The starting design is a nanobody (VHH) of 118 residues that has no clearly defined position on its target, a DUF4142 domain-containing protein. Every structure and every change in binding described here is computed, not measured. Residues are numbered sequentially along each chain, not by an antibody scheme.

Target sequence: MRTFASLIIALFLAGTASAESARSSAADTDFVRKASSGNLTEIALGKLAADQASSDDVKKYAAQMVIDHSRSNEQLGKLAGSKGIQIATAPDVAQQQDIDRLKGLDGANFDRAYSDLMLRSHKLTSGLYELEATKGEDTEIRAFAHDTLPLLREHEKLADSLPPF

Starting design: QLQLVESGGGLVQAGGSLRLSCTASGSATAMGWFRQGPGKEREFVASIRVGSGNTYYADSVKGRFTISRDNAKNTLYLQMNSLKSEDTAVYYCAAETFSRSGEIIIHWGKGTRVTVSS

Predicted starting complex, target first:
């Protein structure tokens, strides 16, 4: 292995410290951005549900989403920052479209749309985290994905217990 | 192209009972019933999550209507008891699927009419 190991002084080449910190692959970086963007979206939707949901079960679920995804995003941000990886600062375009759509709903219509969106989004997010946990190159990001998966699967089960439509 | 075919609608006296059926041509993640009364917007009646089996009801039908599903026949049922004139509507079967890209797709049947006479 042509290790940098000797990052030694002689390795002042243009390949900066960032080159070896590149144990974070492009896939790891993409995961961090998508995971962070997803956390911001879940937080925004959960707060929206506090105002617009009518079902106590939906409100309880949404409150848990705000707590869990805020905590997860804080953990992810610290991890990403330690590696010079930028996290998302906002939902992506499709995620914002989902937020905007739900803003136009209230009562039972909100409850059903939110519940369906939560089931869909957590199925997709579990797939994202599974891929990172198994194929990621950065040991710490991979561990973060692996350690977070059980929580995301529990969120999915809870969403499946909420009203569809 | 998920197909939904309702049956079981008809004329029934107030206080009576009726059972609606809806056969689906394929798999769905959730199924449900909606209804549209004269001069009214379509409203939610009841639904079921196919995976968990959890059921949900509009307040106006709780205790009187029961939704159920026969997985082997891919058929959704709505047992309607203690019918009232305000239950008069066209009843629509609905099914939910997710596309390969994860988009939510709602499929609708053509409806079956229920008329409750006093």
């Amino acid at each position: 292995m042509r290790t940098f190991a000797s990052l030694i002084i002689a390795l002042f080449l243009a390949g900066t410290a960032s080159a070896e910190s590149a144990r974070s692959s492009a896939a790891d970086t993409d995961f961090v951005r998508k995971a962070s963007s997803g956390n911001l979206t879940e937080i925004a939707l959960g707060k929206l549900a506090a105002d617009q949901a009518s079902s106590d079960d939906v409100k309880k679920y949404a409150a848990q989403m705000v707590i869990d995804h805020s905590r997860s995003n804080e953990q992810l941000g610290k991890l990403a920052g330690s590696k010079g990886i930028q996290i998302a600062t906002a939902p992506d375009v499709a995620q914002q479209q989902d937020i905007d759509r739900l803003k136009g709903l209230d009562g039972a219509n909100f409850d059903r749309a939110y519940s369906d969106l939560m089931l869909r989004s957590h199925k997709l997010t579990s797939g994202l985290y599974e891929l990172e946990a198994t194929k990621g190159e950065d040991t710490e990001i991979r561990a973060f994905a692996h350690d977070t998966l059980p929580l995301l699967r529990e969120h999915e089960k809870l969403a499946d217990s909420l009203p569809p439509f | 192209q998920l197909q939904l075919v309702e049956s079981g609608g008809g004329l029934v006296q107030a206080g009576g009972s009726l059972r609606l059926s809806c056969t689906a041509s394929g798999s769905a993640t959730a199924m449900g019933w909606f209804r549209q009364g004269p001069g009214k917007e379509r409203e939610f009646v009841a639904s079921i999550r196919v995976g968990s089996g959890n059921t949900y009801y509009a307040d106006s039908v709780k205790g009187r209507f029961t939704i159920s599903r026969d997985n082997a026949k891919n058929t959704l049922y709505l047992q309607m008891n203690s019918l009232k004139s305000e239950d008069t509507a066209v009843y629509y079967c609905a099914a939910e699927t997710f596309s390969r890209s994860g988009e939510i797709i709602i499929h609708w049947g053509k409806g079956t009419r229920v008329t409750v006479s006093s």

Each design is made from the best one so far, called the reference, and compared with it.

After F98L/G102Q, both in the binder's CDR3 loop, the interface is predicted to be far more stable. The nanobody now takes up a defined pose, with L98 resting against the target's R120. Q102 hydrogen-bonds to that same arginine and, through its own backbone, to target R101. Leucine may fit beside the arginine more easily than a bulky ring, and glutamine offers an amide that glycine lacks, but their contributions cannot be separated. This design becomes the reference.

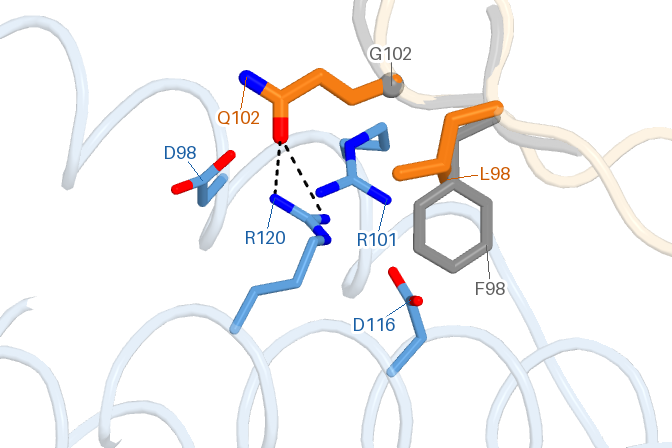
F98L/G102Q near target R101 and R120, with the old binder laid onto the new pose; old side chains are gray, new ones orange and target residues blue. These views use one predicted model apiece and draw its polar contacts as dashes; the discussion ignores those that don't recur across predictions.

The expected effect of S47G/I104L on affinity is beneficial. Binder position 47, just before CDR2, gives up its contact with the target's terminal F165. In CDR3, L104 lies against target R112 and D116, as isoleucine did. Leucine branches farther from the backbone and may settle better against these residues, although the contacts alone do not explain the gain. Both edits carry forward.

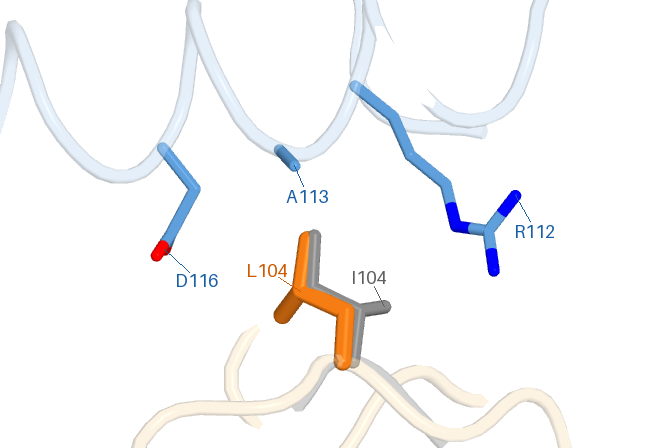
I104L beside target R112, A113 and D116.

If R49N/Q102G is applied, predicted binding drops sharply. In the reference, R49 of CDR2 touches target L119 and P164, hydrogen-bonds to the backbone of D160 and L162, and forms a salt bridge with D160. Asparagine is neutral and probably too short to cover that ground, while glycine at 102 has no side chain to bond with target R120. The design has no reliable pose, and the reference stays.

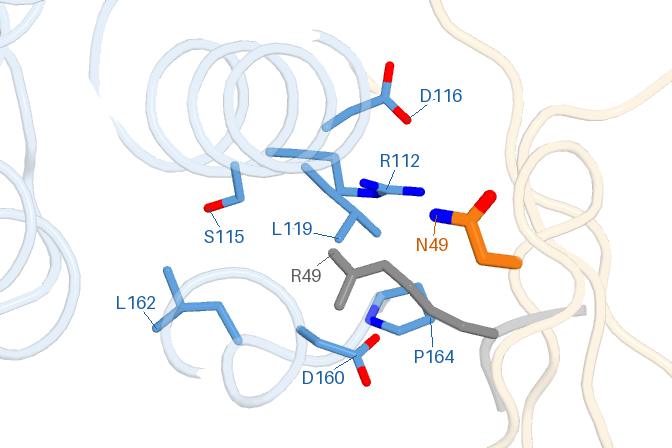
R49N among target L119, D160, L162 and P164.

When Q102G/L104I is introduced, restoring two starting residues, computed binding declines steeply. G102 keeps the backbone hydrogen bond to target R101 but loses the bond to R120, and I104 touches target D116 without reaching R112. Elsewhere, the binder's R49 gains a salt bridge to D116, while its E96 sits near that same negative charge. The result suggests that at least one of Q102 and L104 matters, and both are retained.

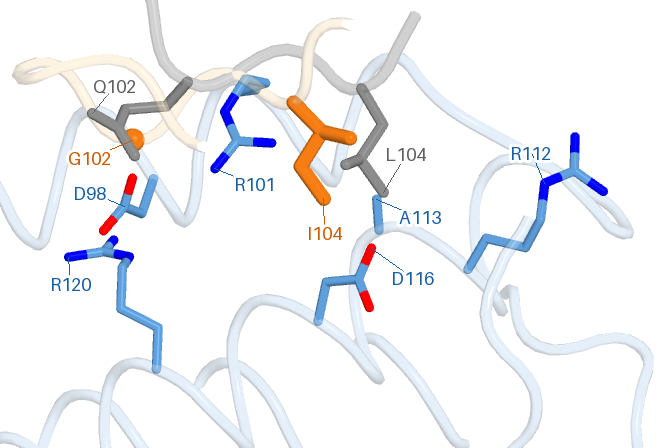
Q102G/L104I with target R101, R112, D116 and R120.

R49T/L98F is predicted to be strongly unfavorable, and the binder can no longer be placed with confidence. Threonine, short and uncharged, cannot reproduce the salt bridge from R49 to target D160 and is unlikely to reach its backbone partners. Phenylalanine puts a large ring back where leucine lay against target R120. Either edit could account for the loss, and neither is kept.

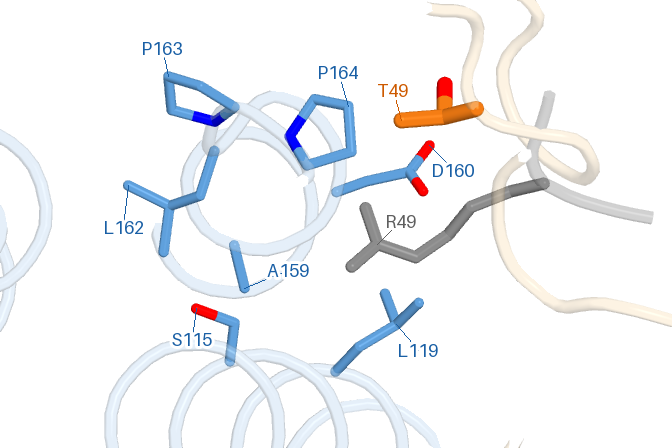
R49T facing target L119, D160, L162 and P164.

Carrying L98F/L104I, the binder is expected to attach much less firmly. The two leucines of the reference cover target R120, R112 and D116, whereas this design finds no settled pose. Both replacements are still hydrophobic, so side-chain shape probably matters along this target helix. Q102 is still present, which shows that it is not enough to hold the modelled pose here.

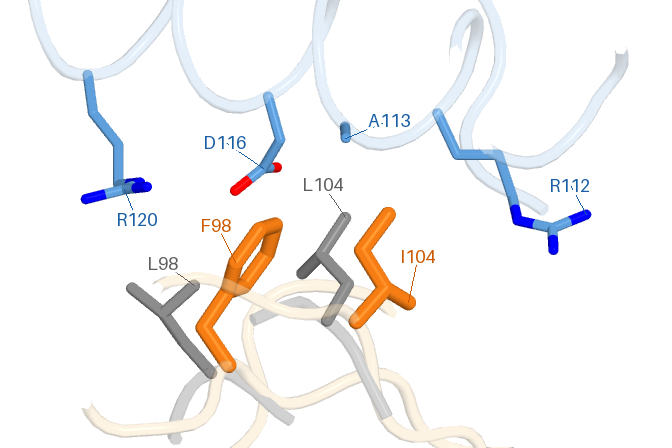
L98F/L104I alongside target R112, D116 and R120.

With A95D/E96Y, at the start of CDR3, the modelled interface is far less stable. A95 only grazed target F165, and aspartate makes no lasting contact. Y96 lies against target R112 and F165 but lacks the glutamate's hydrogen bond to the F165 backbone. The binder's A94 and I106 also lose touch with F165, suggesting that the new charge, the new bulk or both disturb the surface that cradles it.

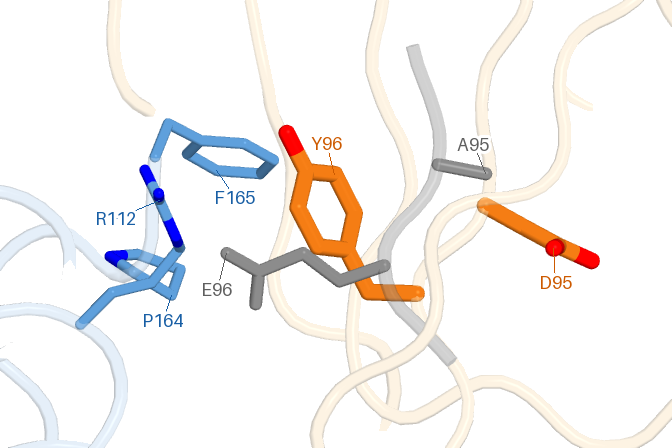
A95D/E96Y near target R112, P164 and F165.

For N54R/L98Q, the predicted effect on affinity is detrimental. In CDR2, N54 hydrogen-bonded to target D160; arginine merely rests against D160 and S161, forming no salt bridge despite its opposite charge. Q98 contacts target R120 just as leucine did. The cost may come from the missing hydrogen bond or from a more polar residue at 98, and the reference is unchanged.

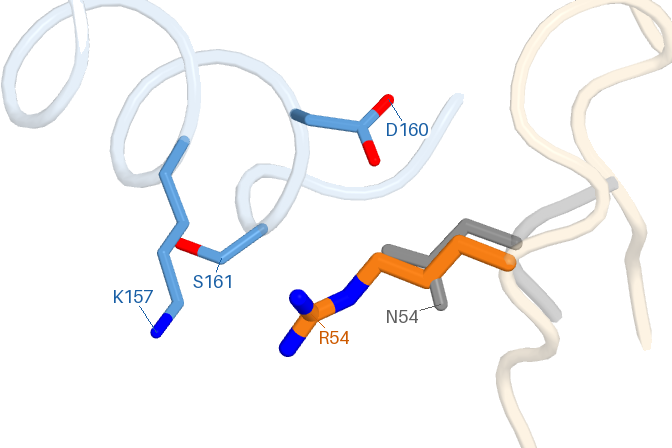
N54R beside target K157, D160 and S161.

Applying E96D/S101I to CDR3 sends computed binding down by a wide margin. The shorter D96 still touches target F165 but loses the bond to its backbone. It gains a salt bridge with target R112 while approaching the like-charged D116. I101 loses serine's faint contact with target R101. The binder also gives up the R49 salt bridge to D160 and the Q102 hydrogen bond to R120, so one new ion pair apparently cannot repay the losses around it.

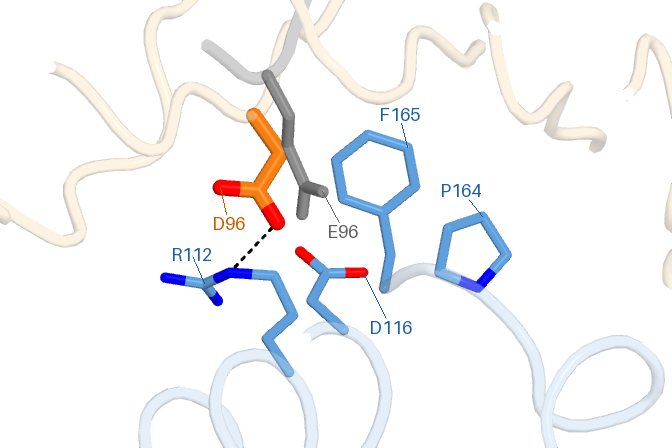
E96D with target R112, D116 and F165.

When N54P/Y56S enters the reference, predicted binding falls greatly and no dependable pose remains. Y56, just after CDR2, hydrogen-bonded to the backbone of target D160 and lay against P163 and P164. Aromatic rings pair well with prolines, and serine offers little of that surface. Proline at 54 removes another hydrogen bond to D160 and may also constrain the loop.

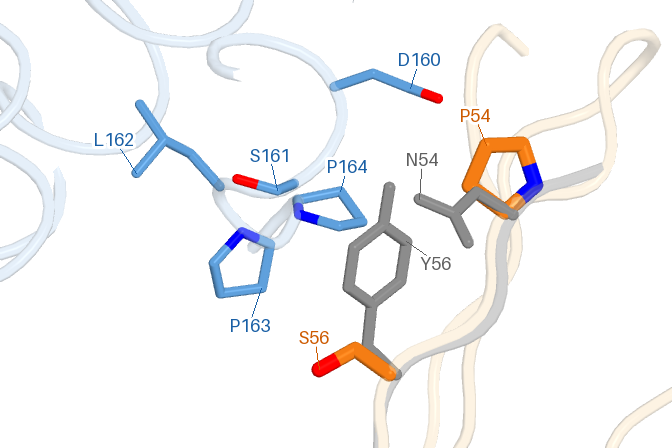
N54P/Y56S laid onto the earlier design's pose, by target D160, P163 and P164.

S52R/Y56D is modelled as highly unfavorable, leaving the binder's placement uncertain. Both original residues hydrogen-bonded to target D160, with S52 doing so from the CDR2 loop. Arginine may be too large for the serine's place, while aspartate at 56 removes the ring from target P163 and P164 and could bring a negative charge near D160. Neither edit is carried forward.

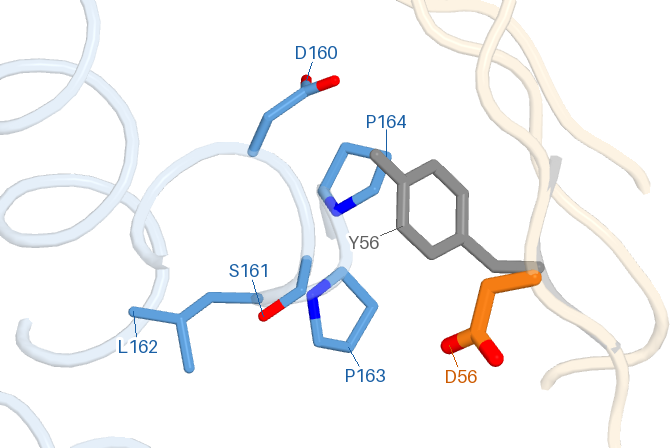
Y56D laid onto the earlier design's pose, along target D160 to P164.

With G47S/E96M, the binder is predicted to attach more firmly. The restored S47 touches target F165 again. M96 gives up the hydrogen bond to the F165 backbone but stays against that residue, and a flexible, nonpolar side chain plausibly suits a phenyl ring better than a carboxylate does. The binder's R49 and Y56 also add contacts with target D160 and L162, respectively. The gain belongs to the pair, and this design becomes the reference.

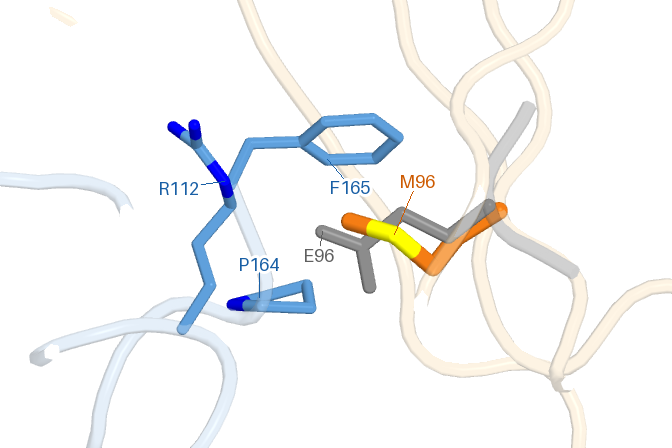
E96M next to target R112, P164 and F165.

The interface after R49M/Q102T is expected to be much less stable, and no convincing pose emerges. Methionine keeps much of arginine's length but cannot make its salt bridge to target D160 or its bonds to the target backbone. Threonine is polar, yet probably too short to reach target R120 as glutamine does. Both edits thus put polar links at risk, and their effects cannot be told apart.

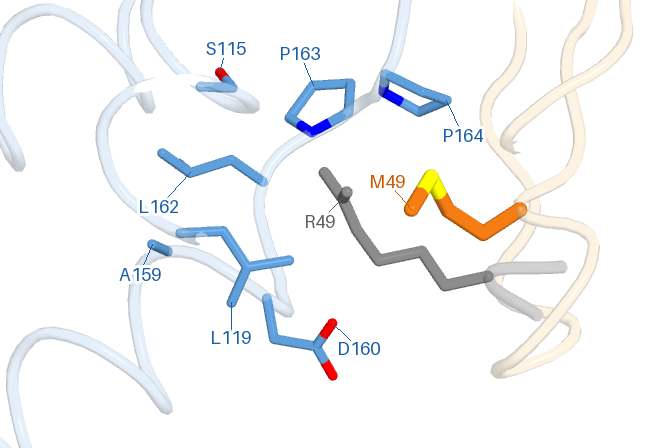
R49M among target L119, D160, L162 and P164.

The computed effect of S47Y/Y56K on affinity is severely detrimental. Y47 reaches more of the target than serine did, covering P163 and P164 as well as F165. K56, however, only brushes P163, where tyrosine spanned S161 through P164 and hydrogen-bonded to the D160 backbone. An aromatic ring at binder position 47 appears unable to stand in for the one at 56.

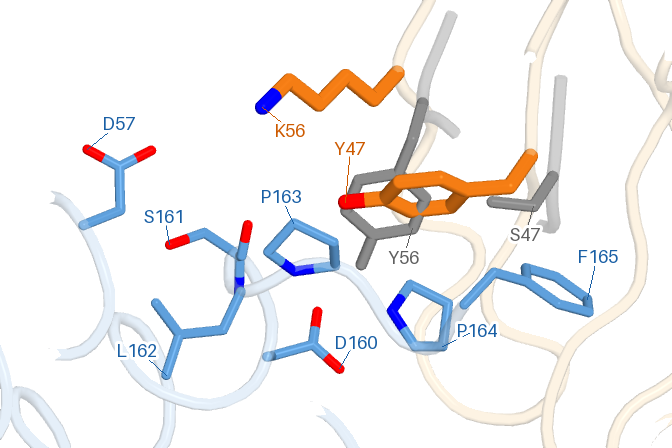
S47Y/Y56K along target D160 to F165.

If N54P/L104N is applied, binding is predicted to go down substantially. P54 touches target D160 but cannot donate the hydrogen bond that asparagine made. N104 stays against target D116 and loses R112, perhaps because a small polar amide matches the arginine's aliphatic stem less well than leucine. Both positions remain in contact with the target, so contact alone seems insufficient.

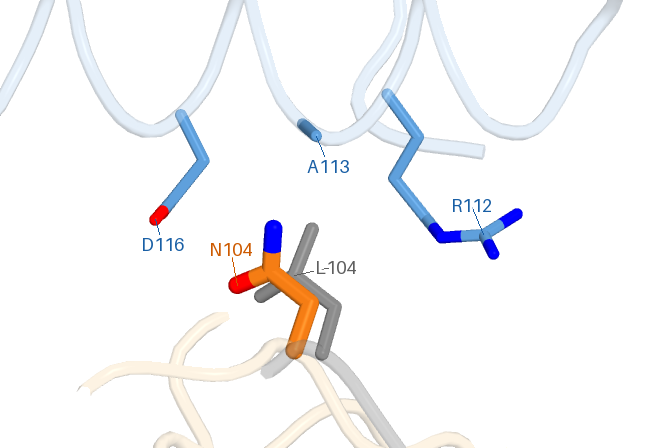
L104N beside target R112, A113 and D116.

When G32E/N54D is introduced, modelled binding declines sharply and the pose becomes unresolved. The binder's G32, just after CDR1, lay barely within reach of target F165, so glutamate could crowd that ring with a charged group. Aspartate at 54 preserves asparagine's shape but replaces a hydrogen-bond donor with a negative charge, which would be expected to repel target D160.

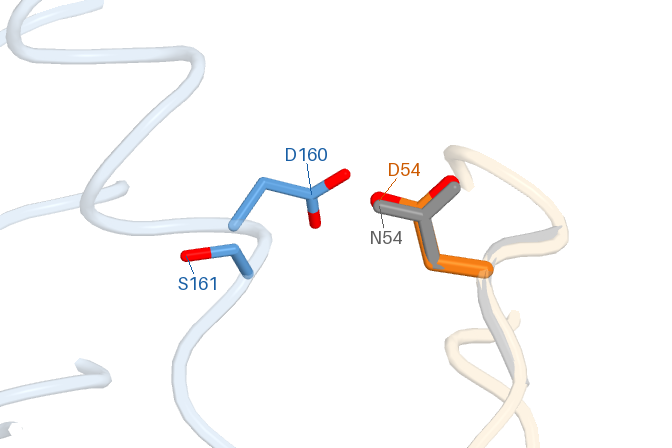
N54D laid onto the earlier design's pose, near target D160 and S161.

M96K/Q102Y is predicted to be very unfavorable. K96 keeps the contact with target F165 and adds a salt bridge to D116 and a hydrogen bond to the P164 backbone. Y102 lies against target R120 and L124, without the hydrogen bonds that Q102 made to R101 and R120. Although the binder's Y56 gains bonds to the target backbone, R49 and N54 lose their salt bridge and hydrogen bond, respectively, to D160. The new interactions seem to displace more valuable ones.

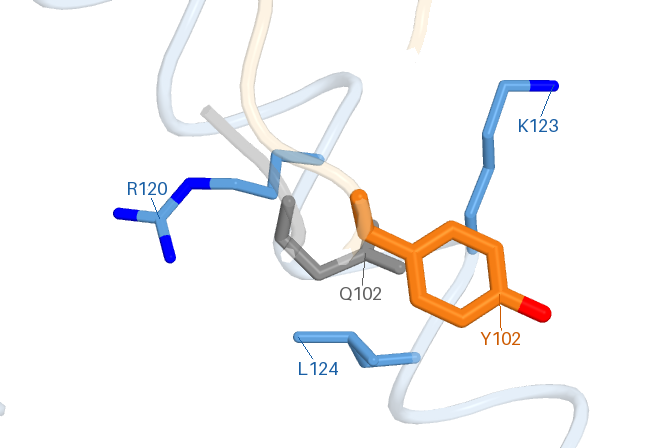
Q102Y near target R120, K123 and L124, with the old binder laid onto the new pose.

The best design overall is the reference made by G47S/E96M. Since position 47 has returned to serine, it differs from the start by E96M/F98L/G102Q/I104L. It has a confidently modelled interface and is predicted to bind far better than the starting design.

Final design: QLQLVESGGGLVQAGGSLRLSCTASGSATAMGWFRQGPGKEREFVASIRVGSGNTYYADSVKGRFTISRDNAKNTLYLQMNSLKSEDTAVYYCAAMTLSRSQELIIHWGKGTRVTVSS

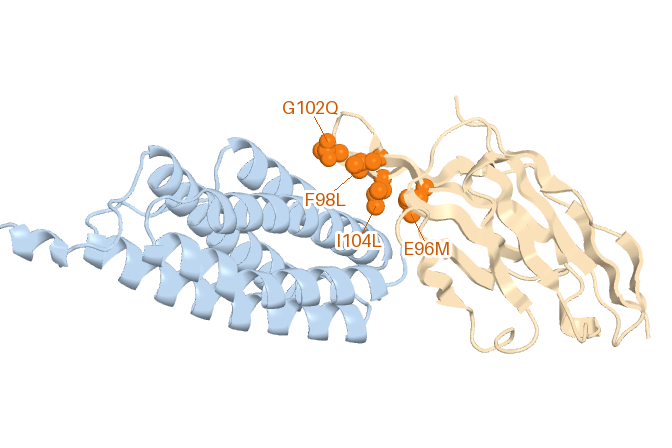
The whole final complex, with the target pale blue, the binder pale orange and side chains that differ from the start as orange spheres.

The predictions favor a binder that holds this target's C-terminal stretch, D160 to F165, while laying CDR3 against the helix bearing R112, D116 and R120. Around target D160 they favor hydrogen-bond donors: a long, positive arginine at binder position 49, and small, neutral serine and asparagine at 52 and 54. Tyrosine at 56 adds a bond to the target backbone and a ring for P163 and P164. Target F165 is best served by a mostly nonpolar cradle, made of the binder's F34, S47, A94, M96 and I106. Along the helix, the favored binder residues are leucines at 98 and 104, even against charged partners, with glutamine at 102 linking target R101 and R120.

The predictions argue against replacing the binder's R49 or Y56, putting acidic residues near target D160 or F165, and trading established hydrogen bonds for extra bulk or a new salt bridge. Because every design changes two positions at once, these preferences are inferred from pairs of edits, and they are best supported where different replacements at one position point the same way.